The binder covers a patch of β-strands and flanking loops on its target, an Fe-S oxidoreductase from Eubacteriales. Lysines and arginines are plentiful on this surface, interspersed with polar, aliphatic and aromatic side chains.

The target sequence is: MEPNLEKMMTMNINITQKAMNFLQKAKKNKLYIKRVVVTQCCIPLSTPPAVRKGSPRKLENFYEFNVEGITVYYDRDLIRKSELTIDTQKQGFSERLMISDWIIRY

The starting design is a helical minibinder of 71 residues: SPSSLTPDEAEEAAKVVKKIAATLRKMAKEGKLSEEKARNVEAFIRRLRRAADRGADIEELEMMYMRWVNS

In silico complex, binder last:
Amino acid sequence: MEPNLEKMMTMNINITQKAMNFLQKAKKNKLYIKRVVVTQCCIPLSTPPAVRKGSPRKLENFYEFNVEGITVYYDRDLIRKSELTIDTQKQGFSERLMISDWIIRY
Amino acid sequence: SPSSLTPDEAEEAAKVVKKIAATLRKMAKEGKLSEEKARNVEAFIRRLRRAADRGADIEELEMMYMRWVNS
């Protein structure tokens, strides 16, 4: 049986105007969404992934999407969602990209 | 030892250490730290720098800062 790669490759990724402005100011046209990893591997699926500007170290570990001229790399190890939104927030000493609507439904 | 960080992530970590250092030095100068913490600001900044050099990302560096300031 063939896997449903078309569904996984048709993720509806939204980038807010704030996130577009953030990328423009950083002079980046790429971002990646990666699983959060600390010293242990047991992170709940409900934990929002990290979003980083630029390219990931190992592209082979990511699916690739293009959204309004932005390349979005999505970690192959994350659950697949039909829709997600990339925004920014000020956190600590920096403004950061983030996923604003990470919700896991079984 | 940036095994898990990209060059962009490492650059941001270095910037965050600089921002934390500036904030702590200002707090020490303004008397907003205890005398013990004010004496130890530079040692703590060195600890942050070493962590960044070993690949700590900005979330870890900011957690180290919050724990230290609130200790």

All structures and outcomes here are computed, and none has been confirmed by experiment. At the outset, the binder cannot be placed on the target with any confidence.

For the binder carrying E62D, the predicted association with the target is favored over that of the starting design. The complex now has a defined arrangement, in which Asp62, on the binder's third helix, forms a salt bridge with Arg96 on a target strand. The charge is unchanged, so the benefit presumably comes from holding the carboxylate on a shorter, less flexible side chain. This variant becomes the best design so far.

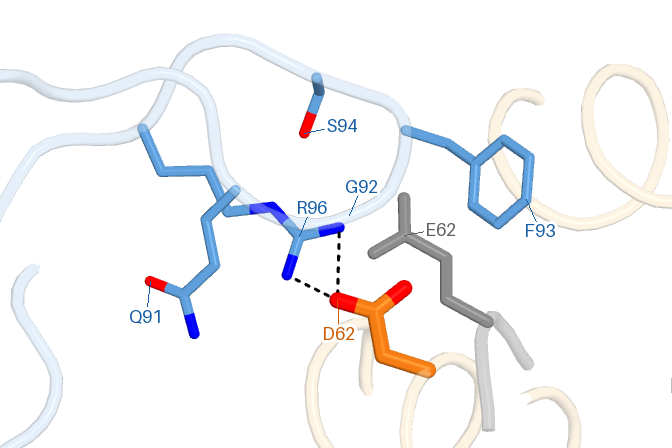
The E62D swap beside target Phe93 and Arg96, with the old side chain in gray, the new one in orange and target residues in blue. Here and below, any dashes link polar atoms that lie close in one sampled model; the description keeps to bonds found in a majority of the models.

After K19D, the binder is expected to lose affinity relative to the best design so far. Lys19, on its first helix, lies against the target's Phe93 and hydrogen-bonds to that residue's backbone, whereas the aspartate variant has no reliable placement. Aspartate probably lacks both the reach and the donor group for this job, and Lys19 stays.

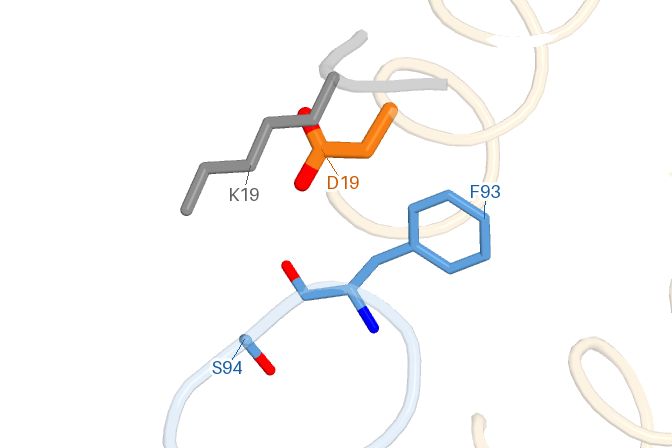
The K19D swap, with target Phe93 and Ser94.

Relative to the best design so far, K19V together with I58E seems to strongly disfavor formation of the modelled complex. Besides giving up Lys19, the binder loses Ile58, which rests against target Arg52 and Arg96, and its position becomes uncertain. A glutamate near two arginines looks attractive, but their long stems also offer a surface for nonpolar packing. Either swap could be responsible, and neither is kept.

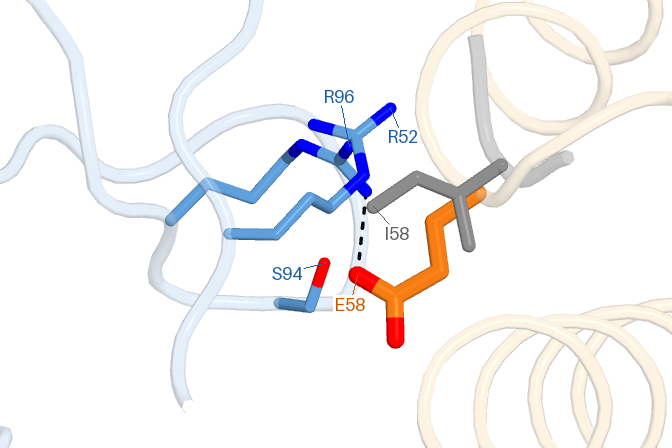
The I58E swap, with target Arg52, Ser94 and Arg96.

With D57E, the predicted association is strongly favored over that of the best design so far. Asp57, in the loop before the binder's third helix, pairs only with target Arg52. Glu57 keeps that salt bridge, adds one to target Lys34 and touches target Val36, apparently thanks to its extra methylene. Elsewhere, binder Glu12 trades a salt bridge with target Lys53 for a hydrogen bond to target Ser94, and binder Glu60 gains a hydrogen bond to target Thr39. The swap is carried forward alongside E62D.

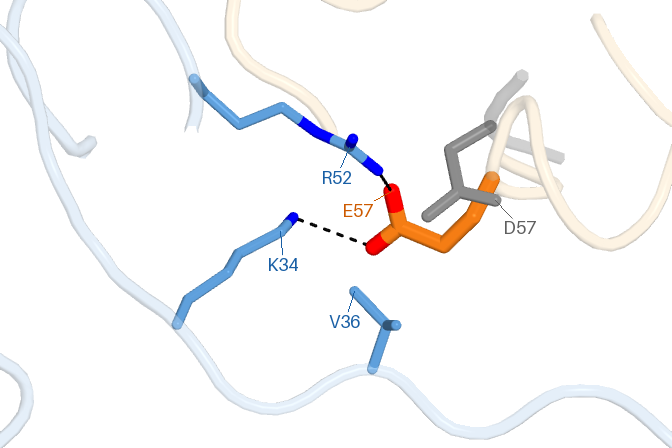
The D57E swap, with target Lys34, Val36 and Arg52.

After E57K, the binder is predicted to show a large loss in affinity against the best design so far. The carboxylate that bridges target Lys34 and Arg52 gives way to a positive charge, and no convincing complex emerges. Repulsion in place of attraction is the natural reading, so Glu57 remains.

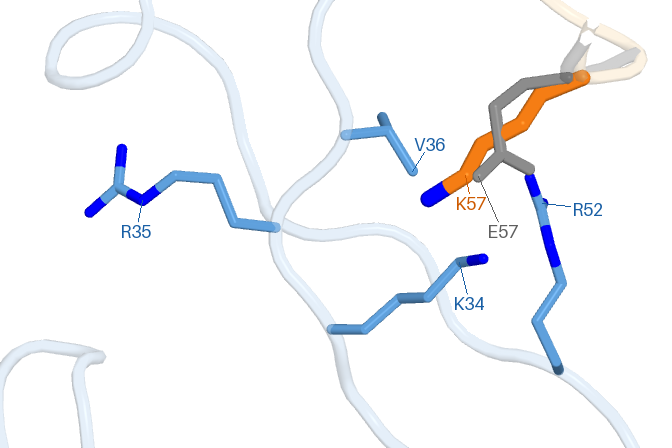
The E57K variant laid onto the earlier design's pose, near target Lys34, Val36 and Arg52.

Compared with the best design so far, L5G seems to leave predicted complex formation about the same. Leu5, in the binder's N-terminal loop, hydrogen-bonds to target Arg57 through its backbone, while glycine only grazes that residue. The salt bridge from binder Glu9 to target Arg52 also goes. Neither these interactions nor the leucine side chain appears essential, but with nothing gained, Leu5 is retained.

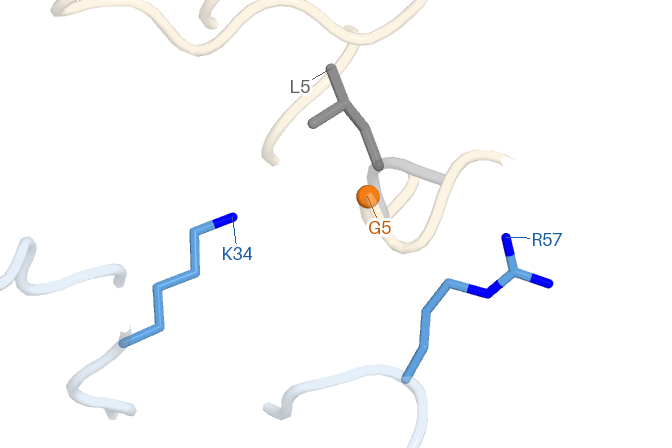
The L5G swap, with target Lys34 and Arg57.

For the binder carrying I20W and D62T, the computed association is heavily disfavored relative to the best design so far. Binder Ile20 normally sits against target Phe93 and binder Asp62 pairs with target Arg96, but this variant finds no clear docking position. Tryptophan may crowd the phenylalanine, and threonine cannot make a salt bridge. The two effects cannot be separated, and both swaps are dropped.

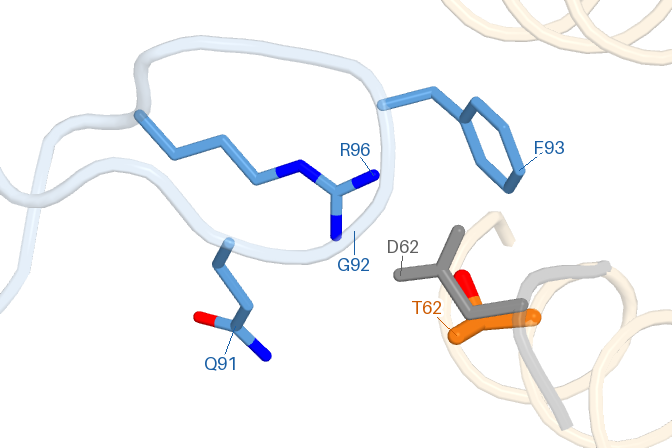
The D62T swap, with the variant laid onto the earlier design's pose beside target Phe93 and Arg96.

After I58Y, the expected affinity falls far below that of the best design so far. Isoleucine fits against target Arg52 and Arg96, and with tyrosine the binding mode is unresolved. Aromatic rings often stack well on arginine, so the likely trouble is size or shape, at a spot that seems to suit a compact aliphatic group. Ile58 stays.

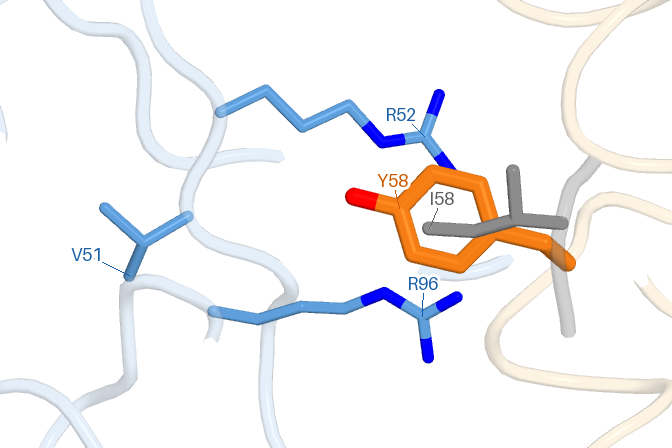
The I58Y swap, with target Val51, Arg52 and Arg96.

Relative to the best design so far, E60M combined with R67Q seems to favor complex formation in the prediction. On the binder's third helix, Glu60 touches target Val38 and Thr39 and hydrogen-bonds to the latter, while Met60 contacts only Val38. Binder Arg67 has no consistent partner, whereas Gln67 lies against target Gln40. Methionine is a natural neighbor for valine, and removing an arginine may help near a basic surface, though neither swap can be credited alone. Both join the best design so far.

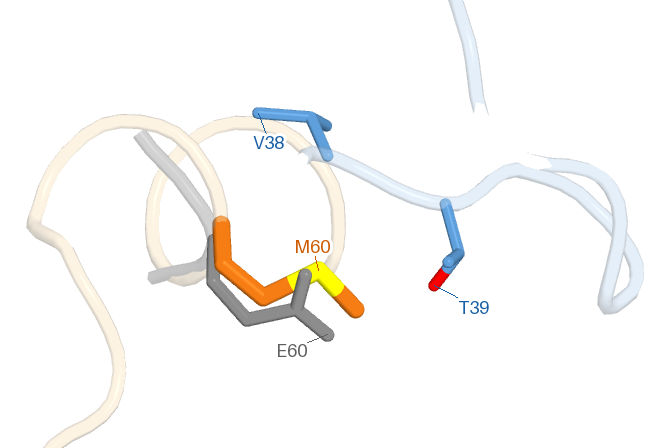
The E60M swap, with target Val38 and Thr39.

With L5S, the modelled association is on par with that of the best design so far. Serine preserves the main-chain hydrogen bond to target Arg57, which needs no particular side-chain group. Binder Glu9 loses its packing against target Tyr32 and Arg52, along with its salt bridge to the latter, again suggesting that this bridge is dispensable. The swap is not adopted.

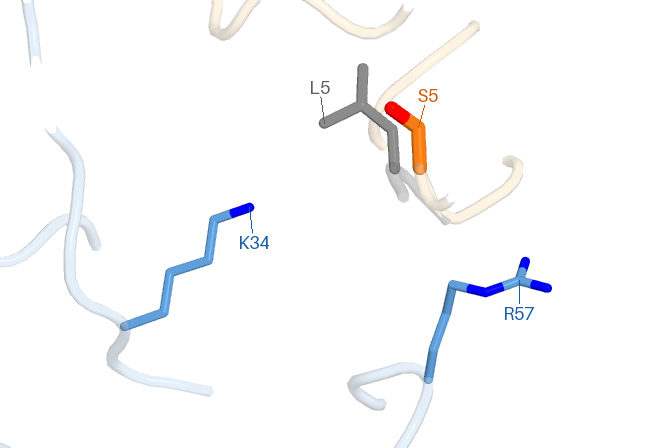
The L5S swap, with target Lys34 and Arg57.

After D62E and M63H, the binder is predicted to have lower affinity than the best design so far. Its Glu62 still pairs with target Arg96 and even reaches target Phe93, and its His63 touches target Val38 as the methionine does. The contacts alone therefore do not explain the loss. It agrees with the earlier preference for aspartate at position 62, but the more polar histidine may also contribute. Asp62 and Met63 are kept.

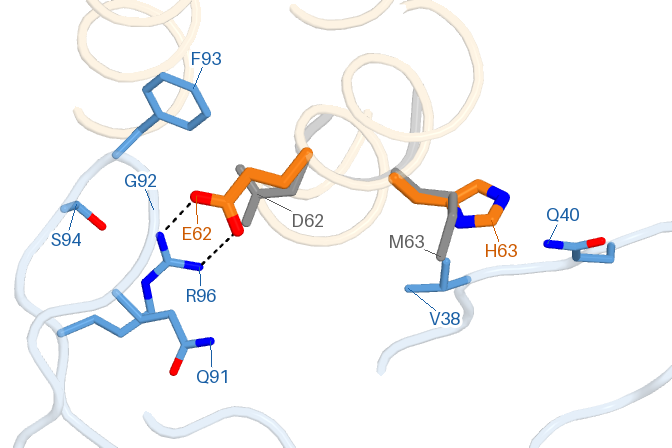
The D62E and M63H swaps, with target Val38, Gln40, Phe93 and Arg96.

Against the best design so far, T6W appears to sharply disfavor formation of the computed complex. Thr6, just ahead of the binder's first helix, rests on target Pro56, whereas tryptophan leans on target Arg57 instead. The indole may be unable to sit where the small threonine does, and the swap is discarded.

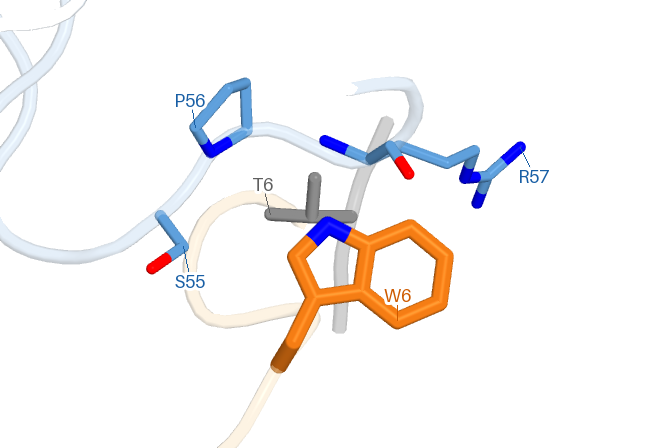
The T6W swap, with the old binder laid onto the new pose near target Ser55, Pro56 and Arg57.

For the binder carrying T6E, the predicted association is disfavored relative to the best design so far. Glutamate keeps the contact with target Pro56 and also engages target Arg57 through packing, a salt bridge and a hydrogen bond to its backbone. Nothing in those contacts accounts for the decline. Threonine often caps the start of a helix, and losing such a cap could hurt both variants at this position, but that is conjecture. Thr6 stays.

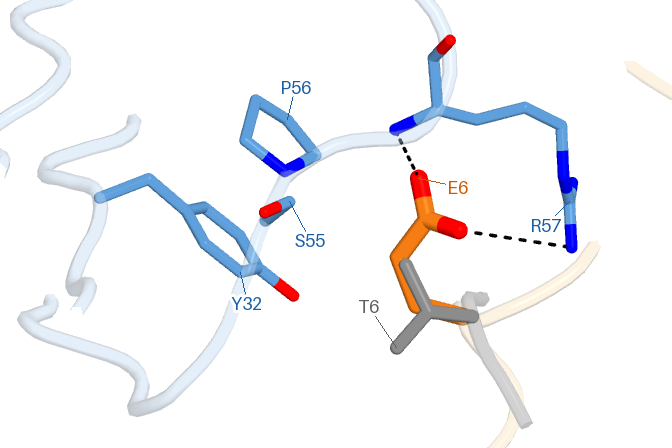
The T6E swap, with target Tyr32, Pro56 and Arg57.

After K19G and A22P, the binder is expected to show a large loss in affinity relative to the best design so far. Its Gly19 hardly reaches target Phe93, where lysine supplies both packing and a hydrogen bond. Binder position 22 has no lasting contact with the target as either alanine or proline. Glycine and proline both tend to destabilize helices, so damage to the first helix may compound the lost contact. Neither swap is retained.

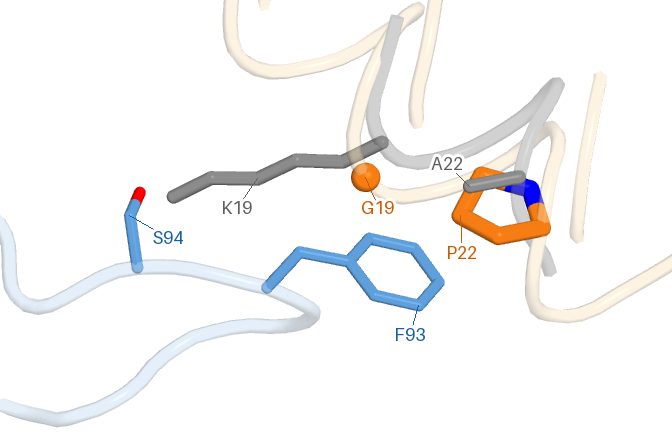
The K19G and A22P swaps, with target Phe93 and Ser94.

Relative to the best design so far, I58P is predicted to strongly disfavor complex formation. Without the isoleucine against target Arg52 and Arg96, the binder has no dependable orientation. Proline offers less reach and constrains the backbone. Taken with the tyrosine variant and, less directly, the glutamate one, this suggests that isoleucine's particular nonpolar shape matters, and it is left in place.

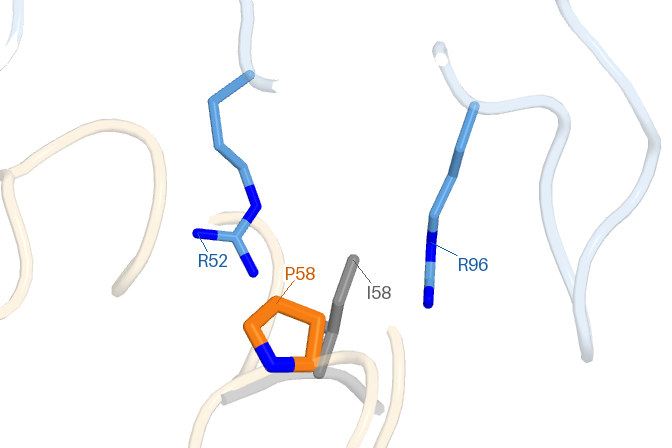
The I58P swap, with target Arg52 and Arg96.

With E59W, the modelled association is far less favorable than that of the best design so far. Glu59, on the binder's third helix, forms a salt bridge with target Arg52, and the tryptophan variant cannot be positioned with confidence. Lost charge pairing, added bulk or both could be the cause. Glu59 is kept.

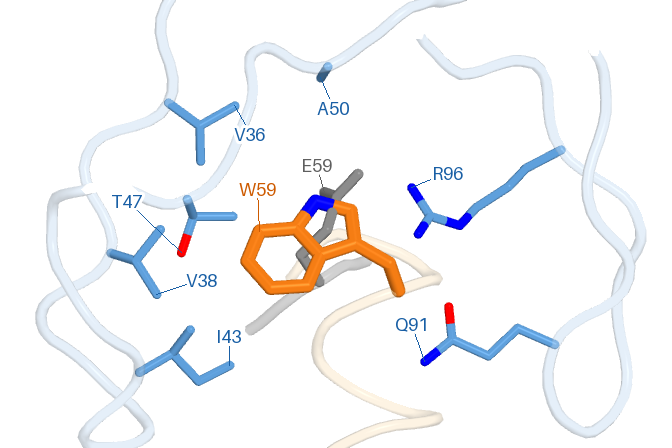
The E59W swap, with target Val36, Val38, Ala50 and Arg96.

After L5Y, the computed affinity drops steeply from that of the best design so far. The backbone hydrogen bond to target Arg57 survives, but binder Glu9 no longer lies against target Tyr32, and binder Ile58 comes away from target Arg52 and Arg96. Since glycine and serine are tolerated here, the large ring may be shifting the binder enough to disturb packing elsewhere. Leu5 stays.

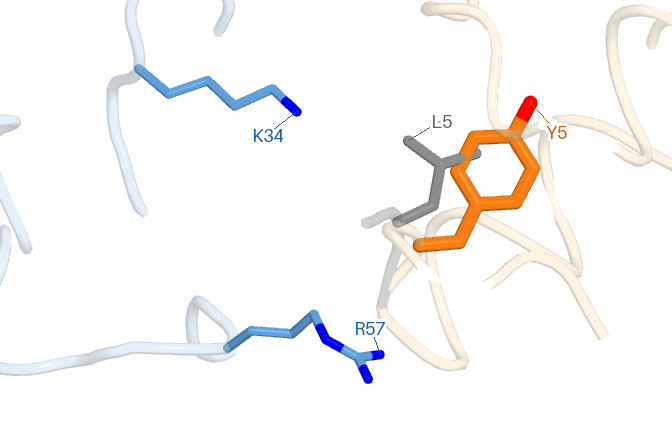
The L5Y swap, with target Lys34 and Arg57.

Compared with the best design so far, Y65R seems to greatly disfavor formation of the predicted complex. Tyr65, on the binder's third helix, sits against target Phe93, and with arginine no trustworthy arrangement is found. The swap probably removes useful aromatic packing while bringing positive charge toward an already basic surface, and it is not kept.

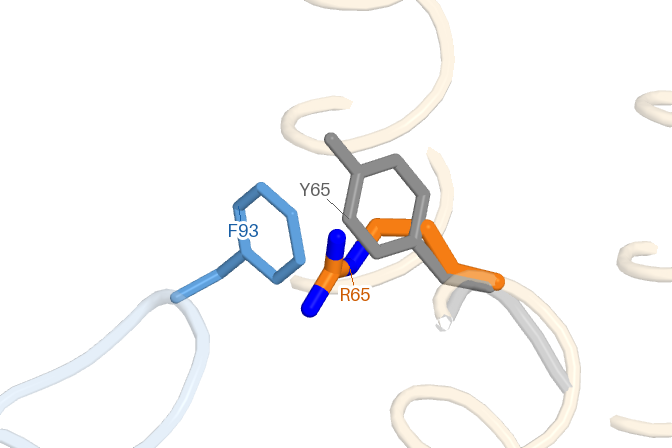
The Y65R variant laid onto the earlier design's pose, beside target Phe93.

The best design overall carries D57E, E60M, E62D and R67Q. It has a confidently modelled interface and is predicted to bind far better than the starting design.

Its sequence is: SPSSLTPDEAEEAAKVVKKIAATLRKMAKEGKLSEEKARNVEAFIRRLRRAADRGAEIEMLDMMYMQWVNS

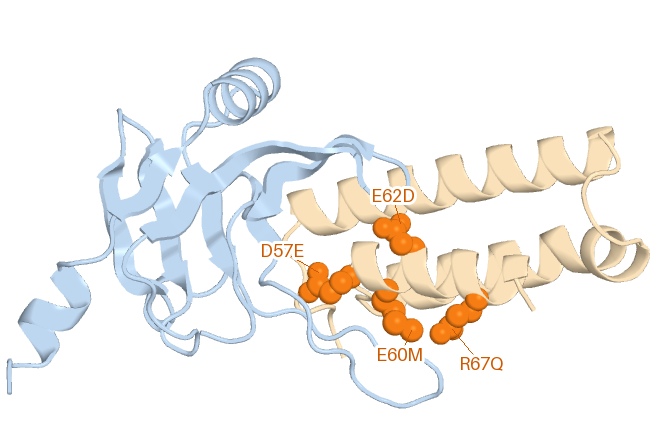
The whole final complex, with the target in pale blue, the binder in pale orange and the side chains that differ from the start as orange spheres.

The predictions favor a binder that meets this target's basic strands with carboxylates of suitable length. That means glutamate at binder position 57 to span target Lys34 and Arg52, glutamate at 59 for Arg52, and the shorter aspartate at 62 for Arg96. Among these acids, position 58 does best as an isoleucine lying against both arginines. The other apparent anchor is the target's Phe93, surrounded by binder Lys19, Ile20, Thr23 and Tyr65, with the lysine also bonding to its backbone. Toward target Val38 and Gln40, the favored binder has methionines at 60 and 63 and glutamine at 67, although the evidence for these comes only from paired swaps.

In the binder's N-terminal loop, the predictions prefer threonine at 6, against target Pro56, and accept leucine or something smaller at 5. They argue against positive charge at binder positions 57 and 65, large aromatic groups at 5, 6, 58 and 59, a short side chain at 19, and probably proline or glycine within the contacting helices. They also give no reason to pursue extra contacts for their own sake, since glutamate at binder position 6 adds a salt bridge and still lowers the predicted affinity.